# Substitutions in a minibinder against a betaproteobacterial isomerase

The starting design was a helical, 92-residue minibinder modelled against an isomerase from Betaproteobacteria, possibly a single domain of it.

Target sequence: MLLDEMLKWYEAISPQNLHEIERFYSADAWFKDPFNEVNGAVDIRRIFAHMFETTQKPRFVMRDRVLQGEMVFITWDFVFGLQGKAYSVHGASHLKLNAQGQVCYHRDYWDAAEELFQKLPVIGMPIRWLRRQFALKDLR

Starting design: MAFFMLYAPIALLFAIAADDPNGEEMLEILEEFLEEHGFSGDASVEELKEFARRLRRAAERAGNEEALRVIDILERHIDFMEEMQERQRRRQ

Predicted complex (target, then binder):
């Protein structure tokens, strides 16, 4: 199935195979994540190009997949480096396929709170709590 | 899949600022942003630009070159978001 080829392509994604997005996505595909909403495989390709320009060794690991008719839900890990530090973010995608088996609707979801907290030092995360401790000193 | 680009630099800046003896101003700016916007992605490009500008000035005052490099990445993401919004408006 074209979907199976796409998921393998995602796990092998690189600047050299980004052109394949136009085979897997319809020309008018709608794509949304929390920060980008675009229409068209060309603009979706620019999102992935920007990813390679701003992260180190980005890669996807596909986990669970649920299909029902033209509806697909997948979960994945996105693994990348930033300034020499390694990160892993768990997320999900809601996809819809057209009659040709291409993605025409793609919406990403991720849990920013969980993923952010896993990467922060405990001291850094409770800054409001620490600031309240300083305010107690002022009550002398 | 590409949406992590904004919050990943923010998370890294928290870690950098927490490790820096002079990082208190950066931490305040980061905490204030999360209190106001959380993780919803609802900040406007204008709000994001102001956020990045405040962080840059704080990092400069702290002399933190590692933070400045991450702020460069954050600003590139903000500029990319603005570019994509402009491209959407022009497609009509």
């Amino acid at each position: 199935m074209l979907l199976d080829e796409m998921l393998k392509w995602y796990e092998a994604i690189s600047p050299q195979n980004l052109h394949e997005i136009e085979r897997f996505y319809s020309a008018d595909a709608w794509f949304k994540d929390p920060f980008n909403e675009v229409n068209g495989a060309v603009d979706i390709r620019r999102i992935f190009a920007h990813m390679f320009e701003t992260t180190q060794k980005p890669r996807f690991v596909m986990r669970d997949r649920v299909l029902q008719g033209e509806m697909v839900f997948i979960t994945w890990d996105f693994v990348f480096g930033l300034q020499g530090k390694a990160y892993s973010v768990h997320g999900a995608s809601h996809l819809k396929l057209n009659a040709q088996g291409q993605v025409c609707y793609h919406r990403d979801y991720w849990d920013a709170a969980e993923e952010l907290f896993q990467k922060l030092p405990v001291i850094g995360m409770p800054i409001r709590w620490l600031r309240r401790q300083f305010a107690l000193k002022d009550l002398r | 899949m590409a949406f992590f680009m904004l919050y990943a630099p923010i998370a890294l800046l928290f870690a950098i600022a927490a490790d820096d003896p002079n990082g208190e101003e950066m931490l305040e700016i980061l905490e204030e942003f999360l209190e106001e916007h959380g993780f919803s992605g609802d900040a406007s490009v204008e709000e994001l630009k102001e956020f990045a500008r405040r962080l840059r000035r704080a990092a400069e005052r702290a002399g933190n070159e590692e933070a400045l490099r991450v702020i460069d990445i954050l600003e590139r993401h903000i500029d990319f978001m603005e570019e994509m919004q402009e491209r959407q408006r022009r497609r009509q």

The binder's N-terminus and first helix lay against a largely hydrophobic part of the target, including F35, W76, F78, V89 and W110. Its fourth helix ran past target Q83, H50 and I47 to a polar patch around R46, D43 and N39.

All structures and outcomes here are computed predictions, with no experiment behind them. Each round changed the working design, meaning the best one so far, and was compared with it. Substitutions always refer to the binder.

## Round 1

F4R/R87Q was predicted to be deleterious and was not kept. Binder R4 formed a salt bridge with target D108 but lost the phenylalanine's packing against F78 and V89. Binder Q87 traded a salt bridge with target D43 for a hydrogen bond to R46. Putting a charge among hydrophobic residues was plausibly costly, though either substitution could have been responsible.

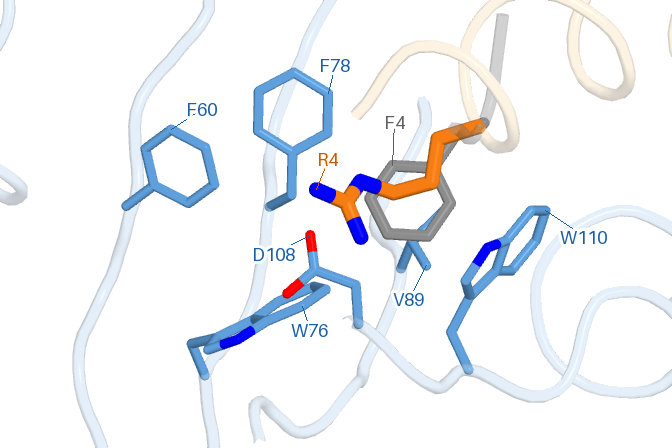
F4R near target W76, F78, V89, D108 and W110, with the old side chain gray, the new one orange and target residues blue. The close-ups each come from a single predicted structure, whose polar contacts are dashed; the discussion ignores those that don't recur across predictions.

## Round 2

E28W left predicted binding about the same, so the starting design stayed. Neither side chain at this second-helix position made steady contact with the target, which probably left the large ring little to contribute.

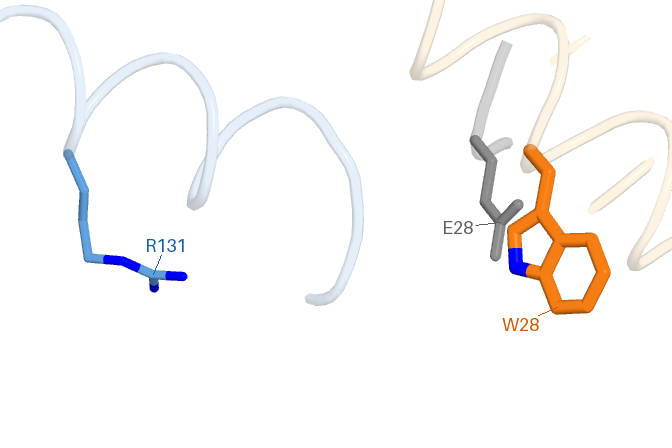
E28W with target R131.

## Round 3

F39H/R69K was predicted to be neutral and was set aside. Binder loop residue 39 stopped packing against target A113, and K69 only grazed target Q83, to which the arginine had hydrogen-bonded. Those contacts may have been minor, or offset by a new salt bridge between binder E31 and target R128.

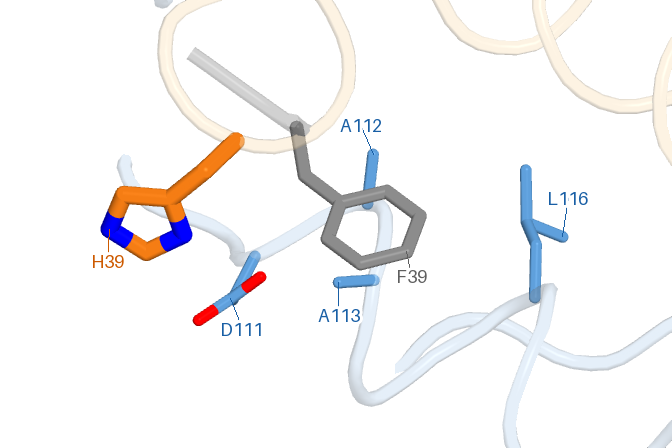
F39H near target D111, A112, A113 and L116.

## Round 4

H77Q/E83Y made no clear difference to predicted binding and was not adopted. In the binder's fourth helix, Q77 preserved the hydrogen bond to target H50 without the histidine's packing on H50 and T54. Binder Y83 gave up the salt bridge to target R46, suggesting that this pairing was dispensable.

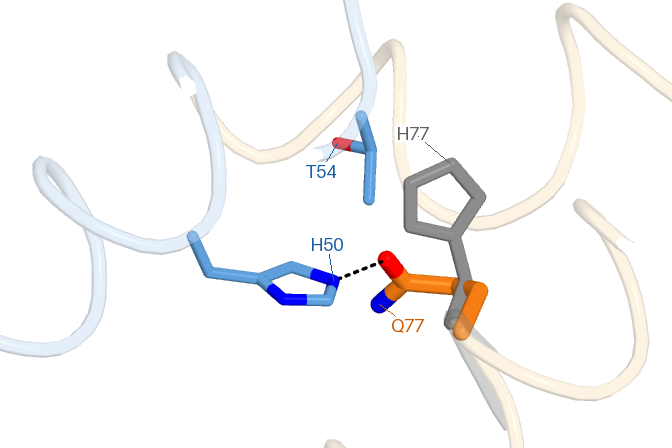
H77Q beside target H50 and T54.

## Round 5

F4M/A15D was predicted to be beneficial and became the working design. Binder M4 packed against target W76, F78, V89 and W110, just as phenylalanine had. Methionine is hydrophobic but flexible, so it may have fitted that pocket more comfortably. Binder D15, like the alanine before it, only brushed target L120, while binder I10 gained packing on target F117. The gain could not be assigned to either substitution alone.

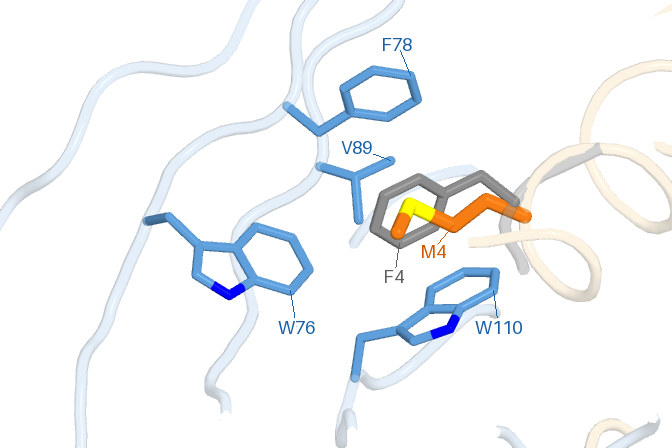
M4 replacing F4 among target W76, F78, V89 and W110.

## Round 6

With E83K, the design was about as likely to bind, by the model, and the substitution was dropped. Binder K83 lost the salt bridge to target R46 and found no steady partner. Since even charge reversal was tolerated, that bridge appeared to contribute little.

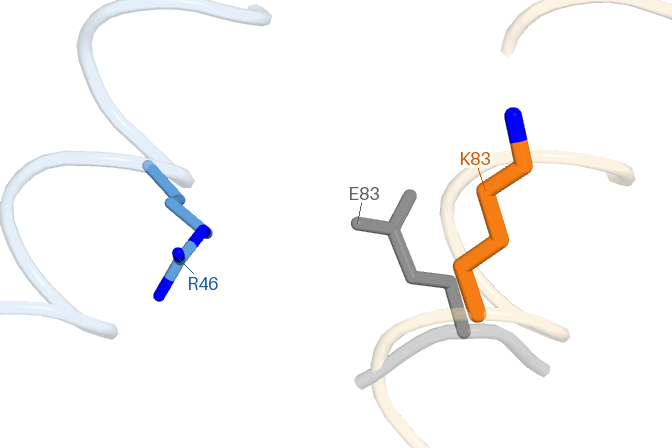
E83K next to target R46.

## Round 7

M5F/E24Q was predicted to be neutral, leaving the working design unchanged. Binder M5 had packed on target T55, and the phenylalanine reached H50 and M51 as well. Binder position 24 had no steady target contact in either form. The wider packing brought no evident benefit.

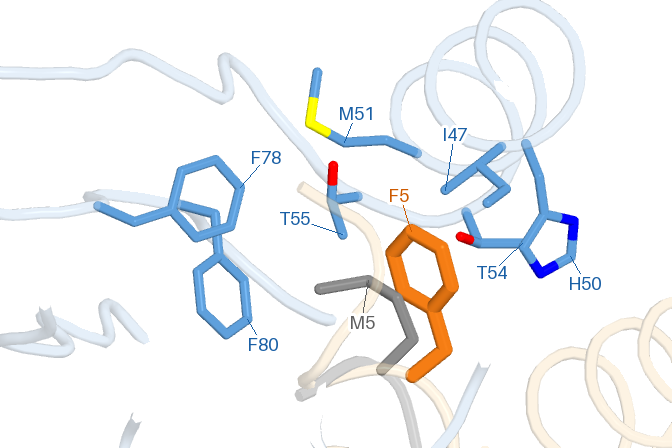
M5F near target H50, M51 and T55.

## Round 8

Predicted binding was weaker with E31S/F80Q, which was discarded. Binder F80 had rested against target R46, I47 and H50, whereas glutamine retained only H50. Binder S31 also lost the glutamate's contact with target R128. Removing a hydrophobic ring from I47 was a plausible cost, but both losses could have mattered.

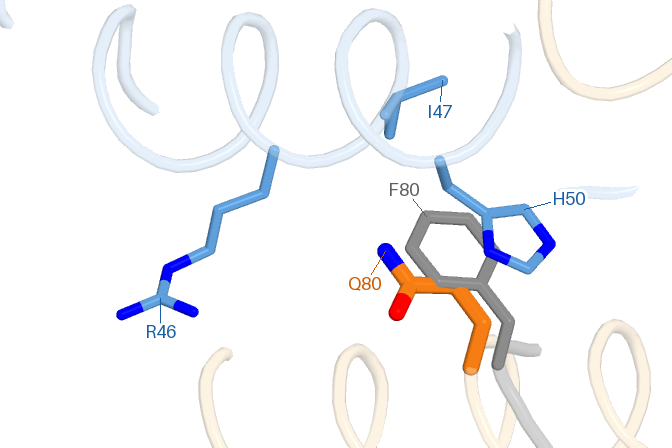
F80Q facing target R46, I47 and H50.

## Round 9

D42E/F80Y was less likely to bind, by the model, and was not retained. Binder loop residue 42 made no steady target contact before or after. Binder Y80 kept target I47 and H50 but lost R46. Both replacements of F80 had thus added polarity and lost R46 packing, hinting at a preference for phenylalanine, although neither was tested alone.

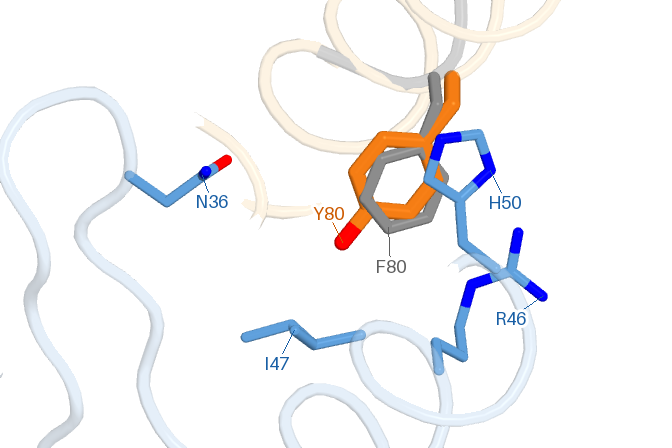
F80Y with target N36, R46, I47 and H50.

## Round 10

D15K/L27W was predicted to be deleterious and was rejected. Binder W27 packed on target I123 and P126, where leucine had made no steady contact. Binder K15 came near target K85, which may have been electrostatically unfavorable. Binder L6 and L12 also lost their packing on target F35 and K85, respectively, so new contacts in one place came with losses in others.

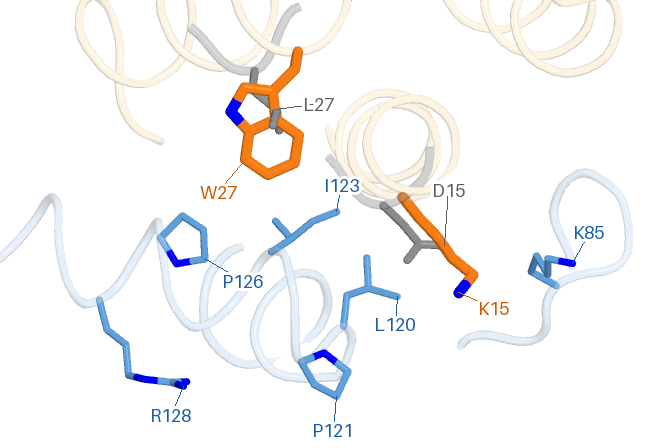
D15K and L27W near target K85, L120, I123 and P126.

## Round 11

R91K gave stronger predicted binding and joined the working design. Near the binder's C-terminus, lysine made the same hydrogen bond to the target N39 backbone and the same salt bridge to D43 as arginine. Nearby, binder M84 and R87 gained packing on target R46, and binder Q88 moved its hydrogen bond from the backbone of target E37 to that of N39. The smaller charged group may have let this end of the helix settle better.

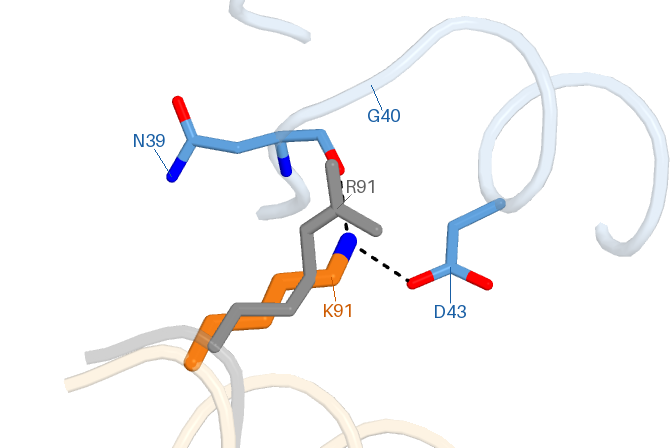
R91K alongside target N39, G40 and D43.

## Round 12

L27V/E31D had little effect on predicted binding and was not carried forward. Binder V27 lost a glancing contact with target R128. The shorter D31 still touched R128, but without the glutamate's salt bridges to target R128 and R132. These second-helix charge pairs seemed nonessential, perhaps because water competes well for such groups.

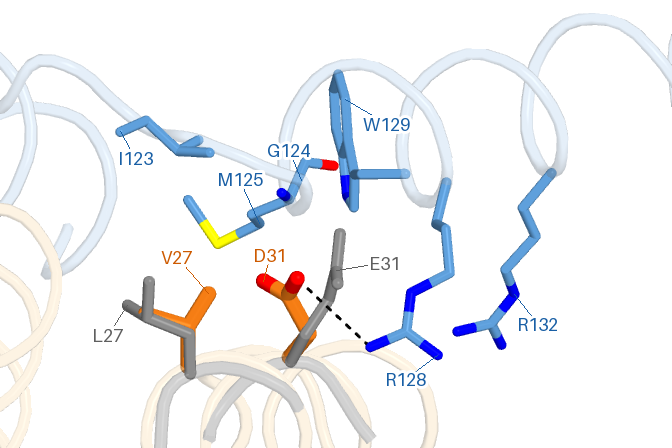
L27V and E31D near target M125, R128, W129 and R132.

## Round 13

Predicted binding weakened with L12I/E35R, so the working design stood. Binder L12 had packed against target L82, Q83 and K85, while isoleucine touched L82 and Y87. Binder R35 merely skimmed target W129 and L130, where glutamate had had no steady contact. Isoleucine's branching near the backbone may have fitted poorly, or the arginine may have been unwelcome beside an arginine-rich target helix.

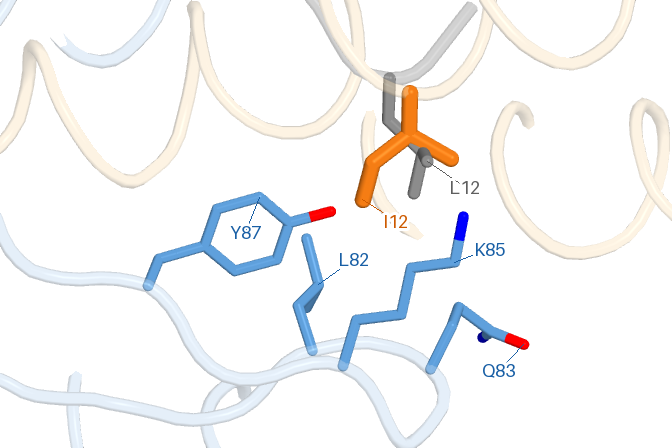
L12I among target L82, Q83, K85 and Y87.

## Round 14

L12Y/K91R was predicted to be deleterious and was dropped. Binder Y12 kept the leucine's partners, target L82, Q83 and K85. Binder R91 retained the hydrogen bond to the target N39 backbone but lost the D43 salt bridge. Undoing the gain of round 11 could have explained the result, leaving the tyrosine's effect uncertain.

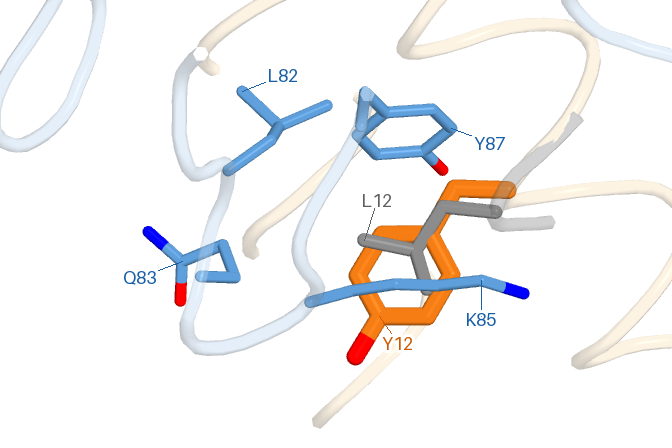
L12Y beside target L82, Q83, K85 and Y87.

## Round 15

By the model, E35K/K91I was less likely to bind, and it was not kept. Binder position 35 had no steady target contact either way. Binder I91, lacking a charged, hydrogen-bonding side chain, lost both the link to the target N39 backbone and the D43 salt bridge. That seemed the likelier cause, though it was not isolated.

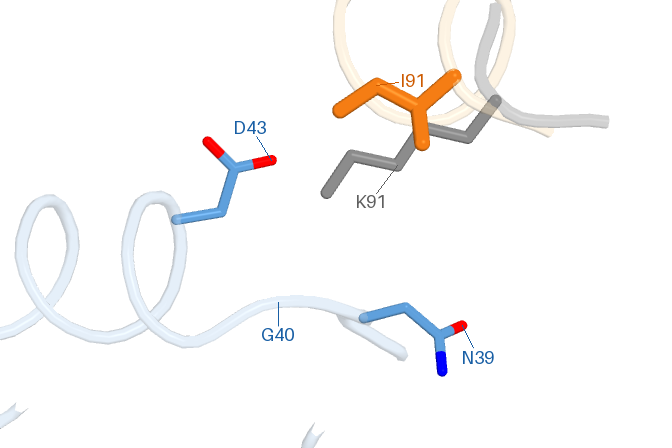
K91I near target N39, G40 and D43.

## Round 16

Y7M/D15E was predicted to be neutral and was passed over. Binder M7 kept packing on target A112 and F117 but lost F35. Binder D15 had by now formed a salt bridge with target K85, which E15 preserved. Retaining hydrophobic packing at one site and negative charge at the other probably made the pair tolerable.

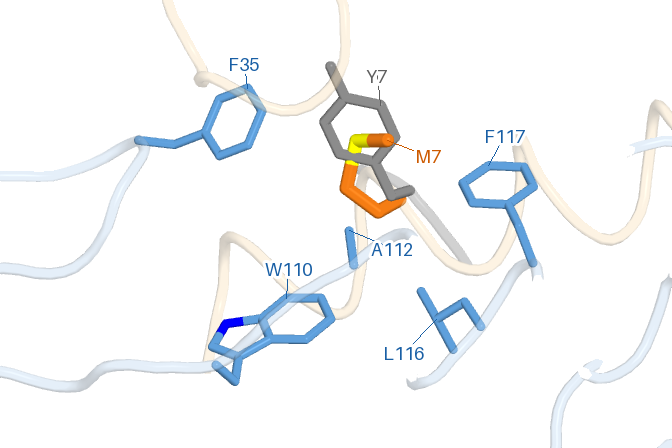
Y7M with target F35, W110, A112, L116 and F117.

## Round 17

L12H left predicted binding essentially unchanged, and leucine stayed. Binder H12 packed on target L82 and K85, lost Q83 and hydrogen-bonded to Y87. The new bond may have compensated for the lost packing, so this site did not appear to need a purely hydrophobic residue.

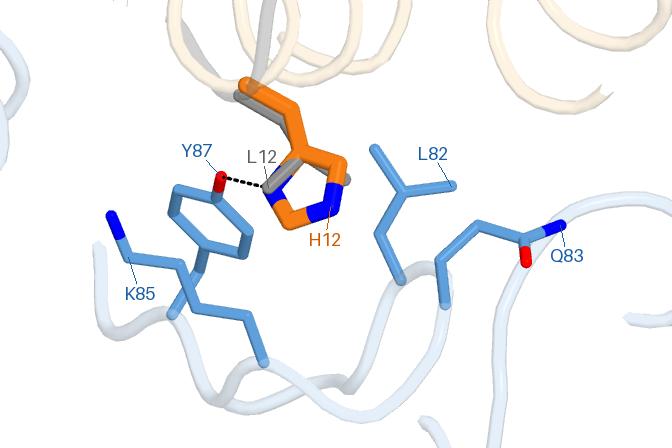
L12H surrounded by target L82, Q83, K85 and Y87.

## Round 18

F3D/V70A strengthened predicted binding and was adopted. In the working design, binder F3 had packed on target W76, V89 and W110. Aspartate instead lay against target D33, P34, F35 and W110, hydrogen-bonding to W110 and, through its backbone, to D33. These bonds may have outweighed the like charge of D33 nearby. Binder A70 replaced valine's packing on target Q83 with a backbone hydrogen bond, perhaps because a smaller side chain allowed a closer approach. Either substitution, or both, could have supplied the gain.

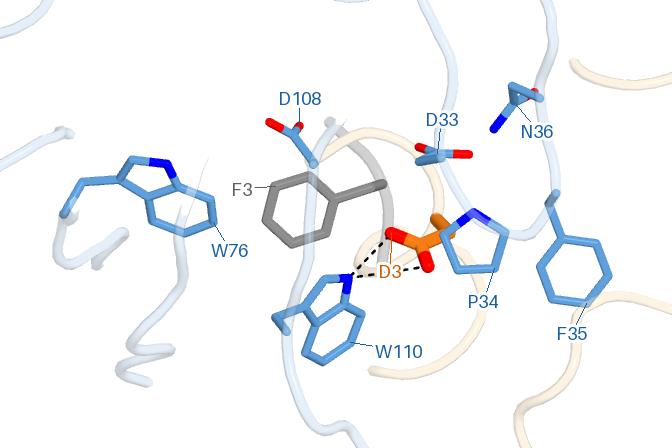
F3D near target D33, P34, F35, W76 and W110.

## The resulting design and what this target favors

The best design came from round 18 and carried F3D/F4M/A15D/V70A/R91K. Its predicted binding was far stronger than the starting design's, and its interface was modelled with confidence.

Final design: MADMMLYAPIALLFDIAADDPNGEEMLEILEEFLEEHGFSGDASVEELKEFARRLRRAAERAGNEEALRAIDILERHIDFMEEMQERQRRKQ

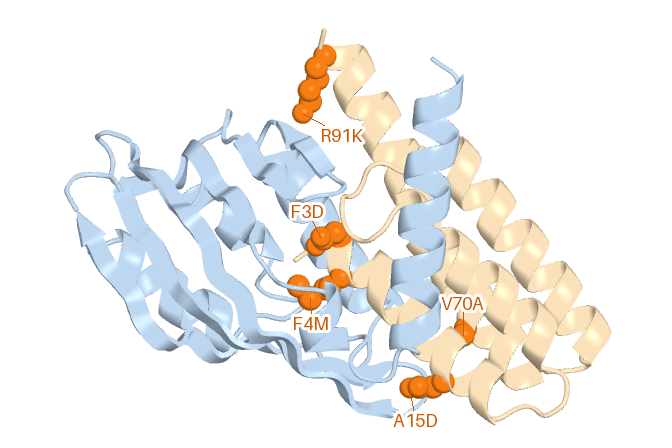
The final complex, with the target pale blue, the binder pale orange and the side chains that differ from the start as orange spheres.

The predictions favored a hydrophobic first helix, with methionine at binder position 4 against target W76, F78, V89 and W110, and a sizeable hydrophobic side chain at 7 against F117. Aspartate at binder position 3 and an acid at 15, facing target K85, accompanied gains, though neither was tested alone. Leucine or histidine suited binder position 12.

Along the binder's fourth helix, the predictions favored lysine at 91 for target N39 and D43, the only improvement traced to a single substitution. They also leaned toward phenylalanine at 80 against target R46, I47 and H50, and alanine at 70 beside target Q83. Binder positions 28 and 83 tolerated large changes without gain.

The choices to avoid, all inferred from paired substitutions except arginine at 91, were a positive charge at binder position 4 or 15, a more polar residue at 80, and arginine or isoleucine at 91.